Minibinder design against a DUF3085 domain-containing protein

The binder covers a surface of its target, a DUF3085 domain-containing protein from Pseudomonadota, where an exposed strand edge meets a loop and a helix. The fifth strand of the 82-residue minibinder pairs with that edge, while neighbouring strands reach the loop and helix. All structures and binding changes here are computed predictions, not measurements.

Target sequence: MDSRDADICKEIGQLLYDAAPAGSHSIVMRAQLADDDDQAKFEFDAVAENGDSSWFLGSAGLNSRLLELLVEHRRFFVSQNQPKWKLFILVVDVDKGRFSLELKYD

Starting design: MKRKKVLIKAILYRDEDGEVAIDFEVLNAPDVKLRVDADQYGDYIFIAIYALDKKAVASYVLPLSSLDKPVELDIEVEEEEN

Predicted structure:
């Protein structure tokens, strides 16, 4: 397994960090990618240092880039004989400077 | 804090002027007031779903080429219960 999975996740994480409200402590993206790779539903949450949580809206530019990255990720996974995931959940931990990924197949 | 799923049926289409338009109906929560906007951005359509007087709750992106004919969307969003 090469670093392409990690590179895509890093790019998504950076985009989320740049888009989230200032002072965000953690950032969550839940993205559902359609089976034919042509559309995605996005939900974004940010948790501030004081524990307040809020939804935020991306933008057409951000979300269209995210769609492209999600398609690349899923096509890479399939090319590596991995199952075709349907839900992509990325959590950016701003304090630790890292992310965690959960993939759901149903 | 409690969250519920709000189910929305929407139709995305081109209006008489050729511009992107969306009609929607909230199916399971008649007391929830939502705003749904759709706009073109390059080769994509961006749909934003807002709770009334709150921040956005969800968004969708799909290709503009999808609108060769009207597109039906089944949308789920989460909303805080009072």

Each round makes replacements in the binder's best design so far and is judged against it. Only improvements are carried forward.

Round 1. For binding to the target, is R3P/F46Y/S59M an upgrade or a downgrade? Prediction: A downgrade. The variant has no reliable pose. Originally, binder Arg3 rests on target Trp55, binder Phe46 covers target Leu57 and Ala60, and binder Ser59 hydrogen-bonds to target Asn63. Methionine lacks serine's hydroxyl and proline can disrupt a strand, so several causes are plausible.

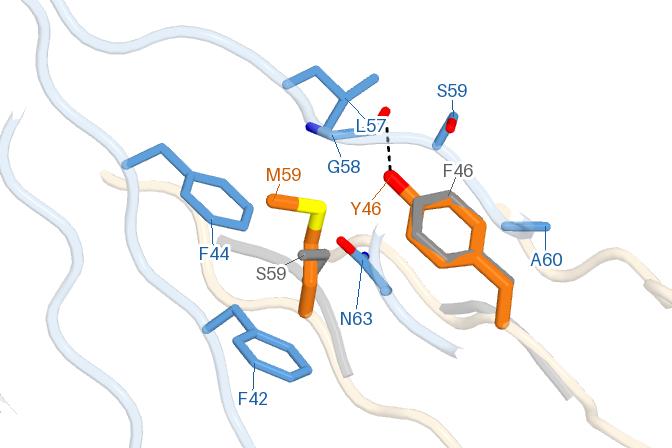
S59M and F46Y, with old side chains gray and new ones orange, near target Phe42, Leu57, Ala60 and Asn63 in blue. Dashes in these pictures mark polar contacts in a single prediction; only those that persist from model to model count as bonds in the text.

Round 2. Would one anticipate V61D/E76K/E78I to bind less well than the best design so far? Prediction: Yes, weaker binding is anticipated. Binder Val61 sits against target Phe42, Asn63 and Ser64, where burying a charged aspartate is probably costly. The variant's placement is too uncertain to confirm this.

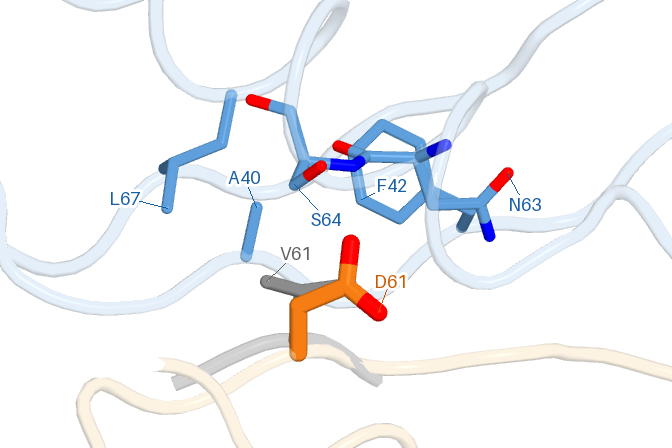
V61D, laid onto the earlier design's pose, near target Phe42, Asn63 and Ser64.

Round 3. Is S59E/V61D/E76N a gain-of-affinity change? Prediction: No, it reduces modelled affinity. No dependable pose emerges. Binder Ser59 and Val61 make backbone hydrogen bonds to target Phe42 and Ala40, and carboxylates here may resist leaving water as the strands pair.

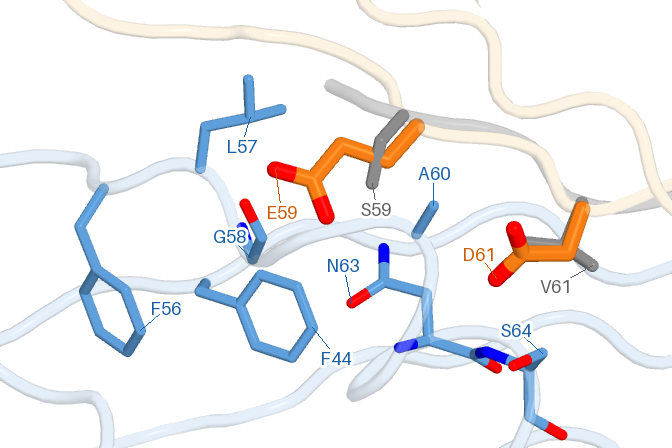
V61D and S59E, laid onto the earlier design's pose, near target Phe44, Leu57 and Asn63.

Round 4. Does V57K/A58S/I75L make this a weaker binder? Prediction: No, it is expected to be far stronger, and becomes the best design so far. Binder Ser58 hydrogen-bonds to the backbone of target Phe42, which alanine only grazes. Binder Lys57 trades valine's packing on target Trp55 for a light, broader touch, and binder Leu75 makes no lasting contact. Binder Asp74 gains a salt bridge to target Lys41, while binder Ala56, Glu76 and Glu80 lose contacts. The new polar bonds may explain the gain, though no replacement is tested alone.

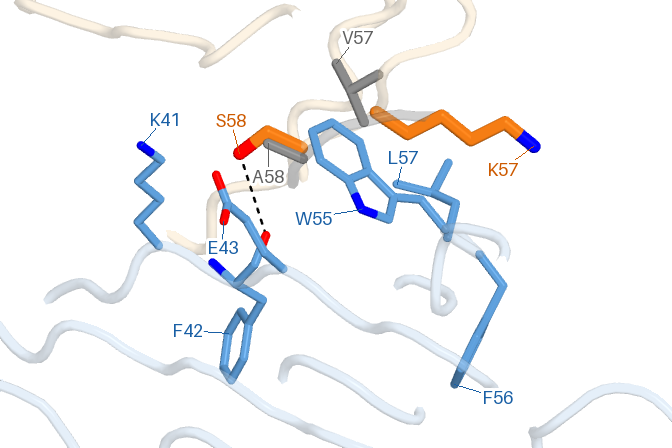
A58S and V57K beside target Lys41, Phe42, Trp55 and Leu57.

Round 5. Might you tell me whether Y50F/S59F weakens binding? Prediction: Yes, computed binding is much weaker. Binder Phe59 keeps the backbone pairing and presses against target Phe42, Phe44 and Leu57, but loses serine's hydrogen bond to target Asn63. Binder positions 48 and 50 come off target Leu57, suggesting that the bulky ring wedges the surfaces apart.

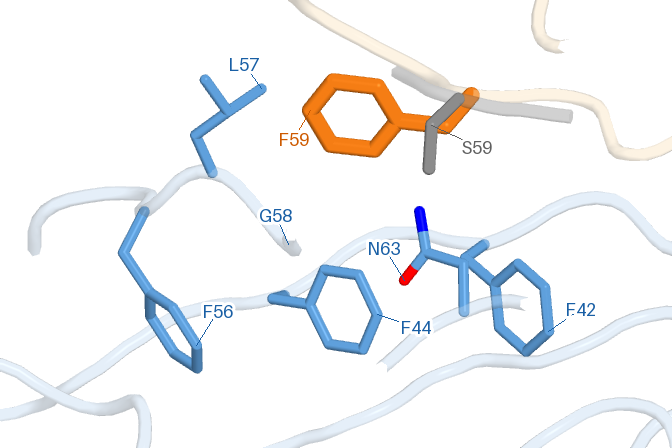
S59F among target Phe42, Phe44, Leu57 and Asn63.

Round 6. Is F46T/L62E an upgrade or a downgrade for binding? Prediction: A large downgrade. The variant cannot be placed reliably. Threonine probably cannot fill the space binder Phe46 occupies over target Leu57, Ala60 and Asn63. Binder Leu62, which lies against target Gln39, also becomes charged.

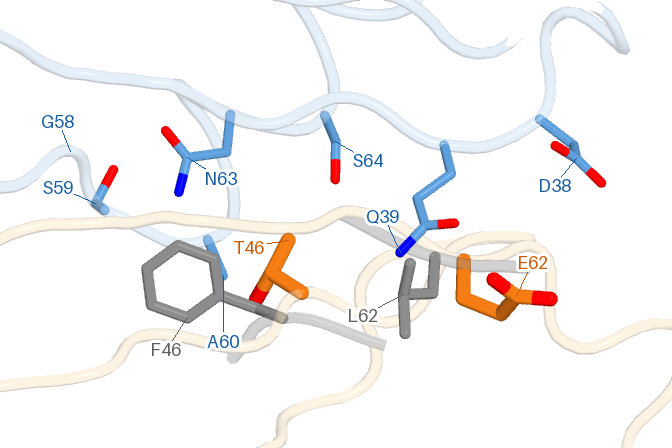
F46T and L62E near target Asp38, Gln39, Ala60 and Asn63.

Round 7. Would one anticipate weaker binding from S66A/E76R? Prediction: No, comparable binding is anticipated, and the replacements are not kept. Binder Arg76 turns a like-charge approach to target Glu43 into a salt bridge, but comes close to the positive target Arg30, so the effects may cancel. Binder position 66 has no lasting contact either way.

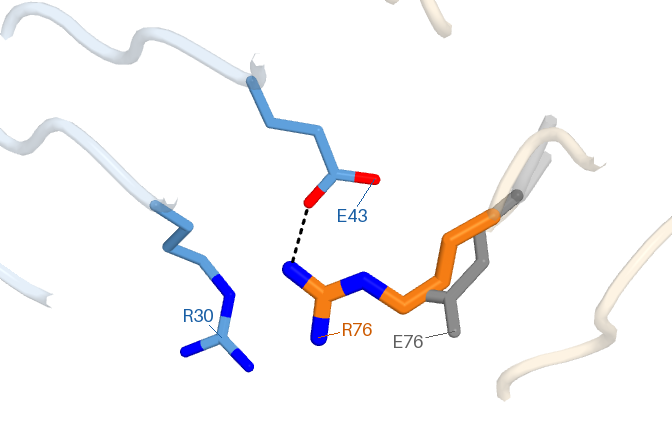
E76R with target Arg30 and Glu43.

Round 8. Does R3Y/Y41S/K57V bring a gain of affinity? Prediction: No, predicted affinity falls sharply. Binder Tyr41 covers target Ala60, Gly61 and Ser64, whereas serine only brushes Ala60. Binder Val57 returns to target Trp55, binder position 3 leaves it, and target Lys41 switches its salt bridge from binder Asp74 to Glu76. The costs cannot be separated.

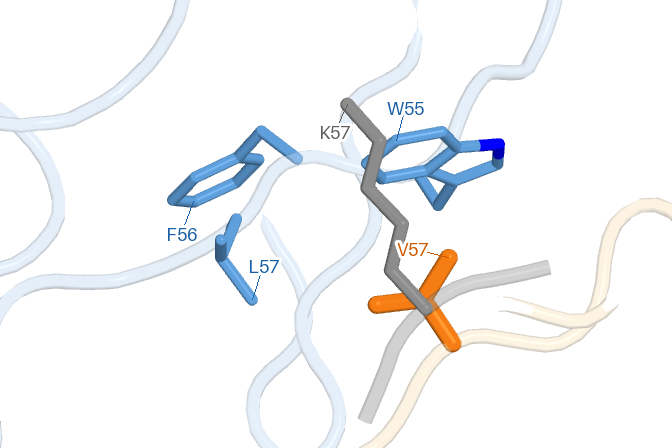
K57V beside target Trp55, Phe56 and Leu57.

Round 9. Does K57I/S59L/Y60G make the binder weaker? Prediction: Yes, it is modelled as far weaker. Its pose is uncertain. Leucine cannot make binder Ser59's side-chain hydrogen bond, and glycine removes binder Tyr60's ring from target Lys41 and may loosen the pairing strand.

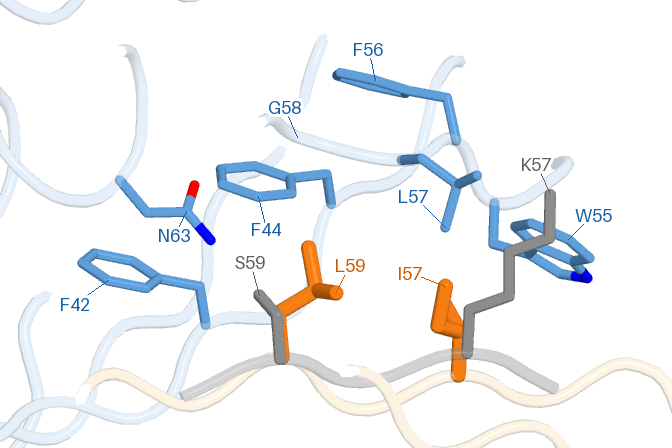
S59L and K57I near target Phe42, Trp55, Leu57 and Asn63.

Round 10. Could you tell me whether D39V/Y50E makes a weaker binder? Prediction: Not weaker; it is predicted to be stronger, and becomes the best design so far. Binder Val39 lightly touches target Ala60, where aspartate has no lasting contact, and binder Glu50 lies against target Leu57 as tyrosine does. Valine may suit the strand better, but the contacts do little to explain the gain.

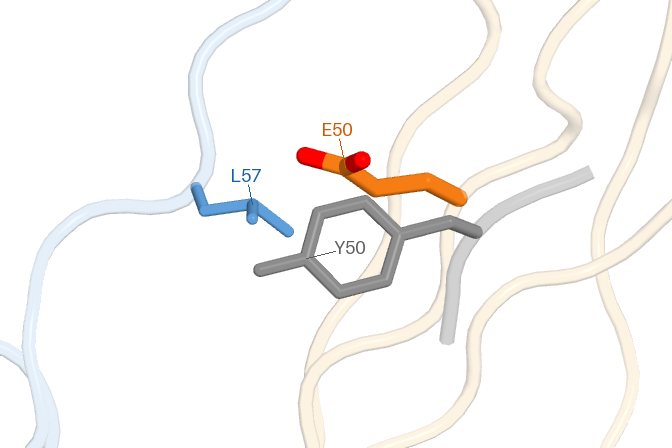
Y50E beside target Leu57.

Round 11. For binding, is Y41T/S58H an upgrade or a downgrade? Prediction: A downgrade. Binder His58 hydrogen-bonds to target Lys41, but serine's bond to the target Phe42 backbone disappears. Binder Thr41 keeps only target Ala60 of tyrosine's partners. A small hydroxyl may fit better than a ring beside the paired strands.

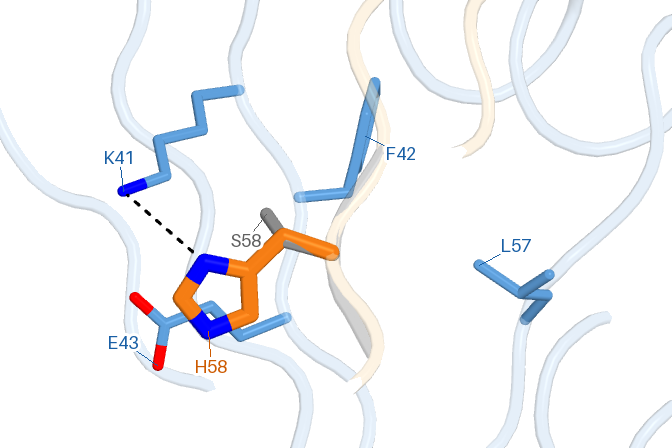
S58H with target Lys41, Phe42 and Glu43.

Round 12. Would one expect R3V/P63Y to bind less well? Prediction: Yes, weaker binding is expected. Binder Val3 loses arginine's faint contact with target Glu43 and Trp55. Binder Tyr63 retains proline's packing against target Asp38 and even adds a backbone hydrogen bond, so the contacts offer no clear explanation.

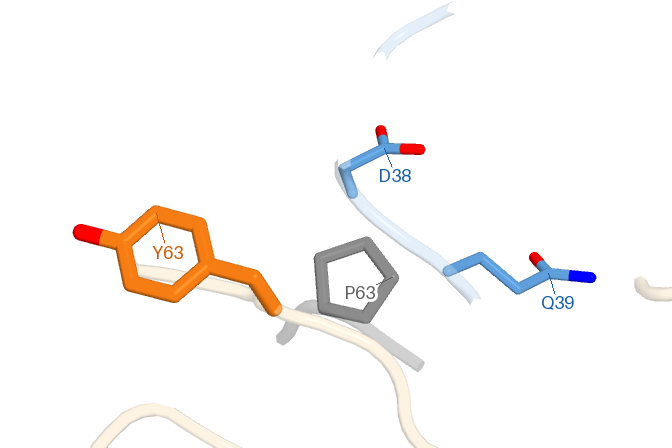
P63Y beside target Asp38 and Gln39.

Round 13. Is Y41A/E76Y a gain-of-affinity change? Prediction: No, computed affinity is about the same, so it is not kept. Binder Ala41 reaches only target Ala60, and binder Val61 loses contact with target Phe42, while binder Tyr76 removes a negative charge near target Glu43. Either the binder's Tyr41 ring is dispensable or charge relief offsets its loss.

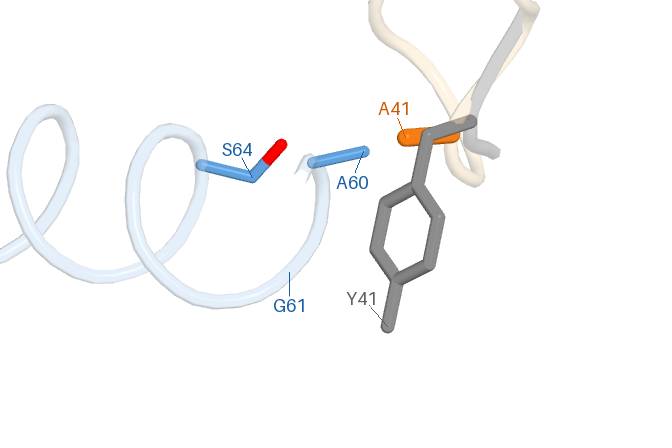
Y41A near target Ala60, Gly61 and Ser64.

Round 14. Does K57R/V61E weaken binding? Prediction: Yes, modelled binding is weaker. Binder Arg57 keeps lysine's partners. Binder Glu61 hydrogen-bonds to the target Ser64 backbone but loses valine's contact with target Leu67, and binder Ser58 loses its bond to target Phe42. A charge probably suits this partly hydrophobic site poorly.

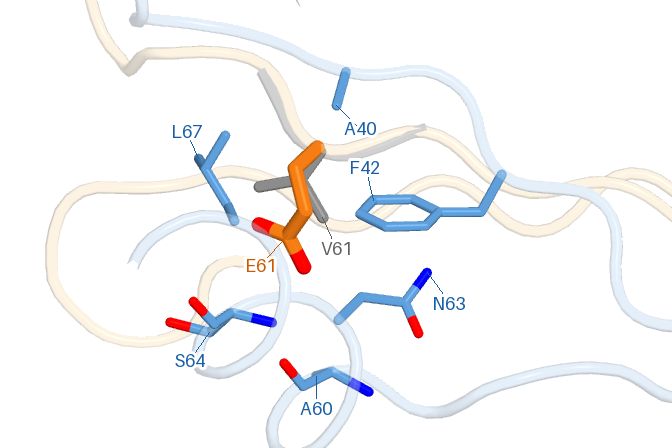
V61E among target Phe42, Ser64 and Leu67.

Round 15. Might you tell me if S59V/Y60E/P63K makes a weaker binder? Prediction: Yes, a far weaker one is expected. Binder positions 60 and 63 still meet target Lys41 and Asp38. Binder Val59 retains backbone pairing but forfeits the bond to target Asn63, and binder Ala48 leaves target Leu57. Losing the small, polar serine is a plausible cause.

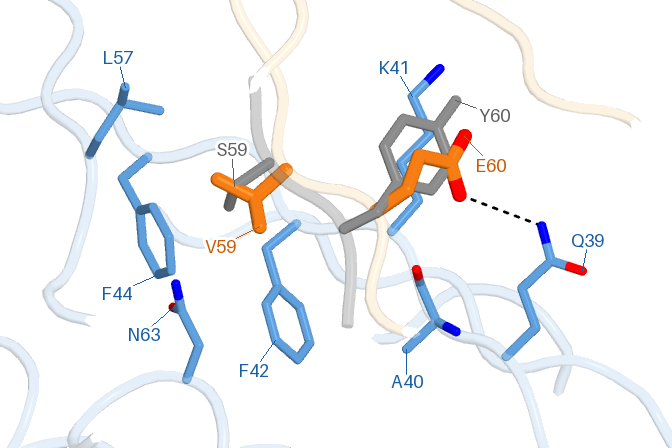
S59V and Y60E near target Lys41, Phe42 and Asn63.

Round 16. Is F46N/E50P/K57I an upgrade or a downgrade for binding? Prediction: A large downgrade. Binder Asn46 hydrogen-bonds to target Asn63 but covers less than phenylalanine. Binder Pro50 only grazes target Leu57 and may distort its strand, while binder Ile57 keeps target Trp55 but loses Phe56 and Leu57. The polar bonds from binder Ser58 and Asp74 also vanish.

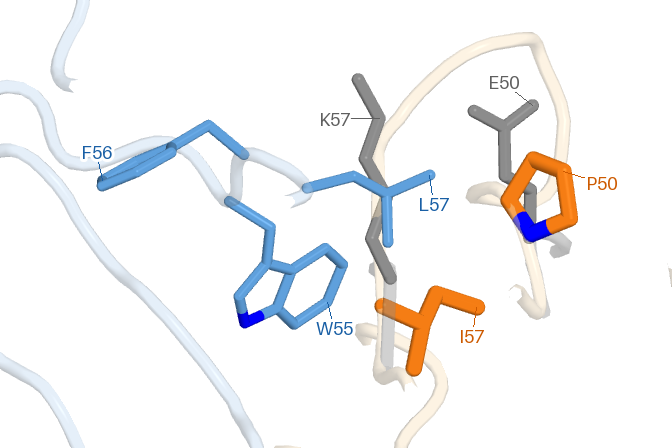
K57I and E50P beside target Trp55, Phe56 and Leu57.

Round 17. Would one anticipate Y41K/A48M/V61K to bind less well? Prediction: Yes, much weaker binding is anticipated. No trustworthy pose results. Lysine at binder position 61 would bring charge against target Phe42 and Leu67, and methionine may crowd the spot where binder Ala48 meets target Leu57.

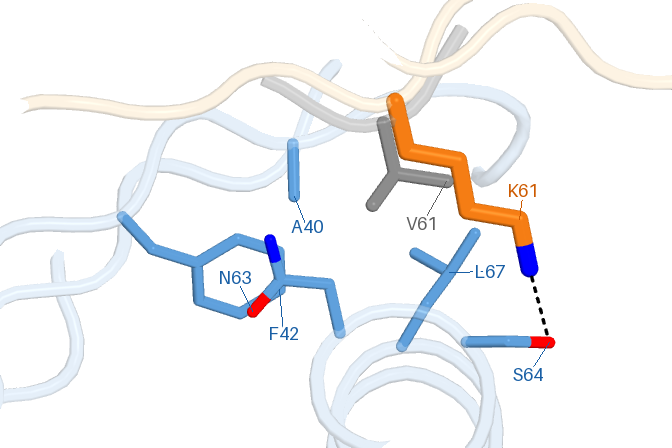
V61K near target Ala40, Phe42 and Leu67.

Round 18. Does Y44S/S58D/V61I bring a gain of affinity? Prediction: No, predicted affinity drops. Binder Ser44 loses tyrosine's packing against target Ser64 and Leu67, and binder Ile61 also loses target Ser64. Binder Asp58 exchanges the bond to target Phe42 for a salt bridge with target Lys41, perhaps offset by repulsion from target Glu43.

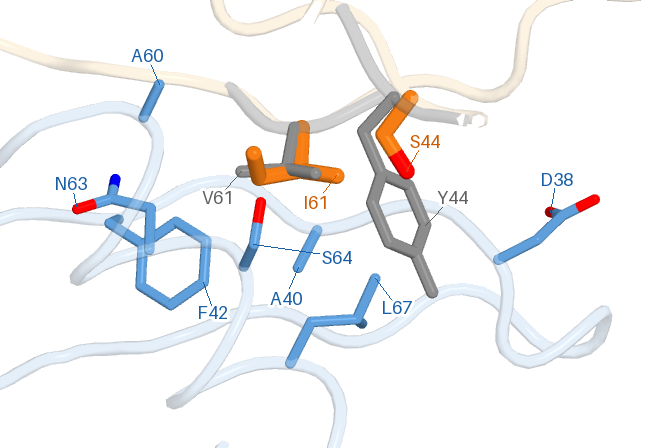
V61I and Y44S near target Phe42, Ser64 and Leu67.

The best design overall comes from round 10. It combines V57K/A58S/I75L with D39V/Y50E, has a confidently modelled interface and is predicted to bind far better than the start.

Final design: MKRKKVLIKAILYRDEDGEVAIDFEVLNAPDVKLRVDAVQYGDYIFIAIEALDKKAKSSYVLPLSSLDKPVELDLEVEEEEN

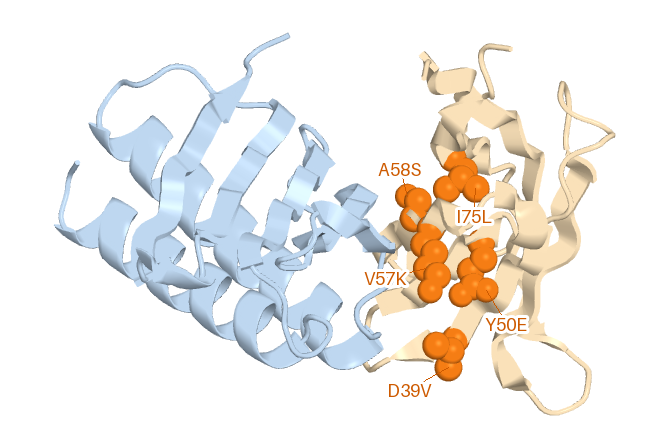
The whole final complex, with the target pale blue, the binder pale orange and side chains that differ from the start as orange spheres.

What does this target want? Because replacements always come in groups, preferences at single positions are inferences. The predictions favor a binder strand whose positions 59 and 61 pair with the backbone of target Phe42 and Ala40. They favor small hydroxyl side chains at binder positions 58 and 59, where serines bond to the target's Phe42 backbone and Asn63, and a compact, hydrophobic valine at 61.

Around that core, they favor the binder's aromatic Tyr44 and Phe46 against the target's helix and loop, small Ala48 against target Leu57, and long Lys57 along target Trp55 to Leu57. Binder Tyr60 and Asp74 engage target Lys41, and Val39 and Glu50 are favored as a pair, while the need for a ring at binder position 41 is less certain. In the binder, the predictions argue against larger side chains at 58 or 59, charge at 61, beta-branched residues at 57 and giving up Phe46, even when the replacement offers a new hydrogen bond or salt bridge.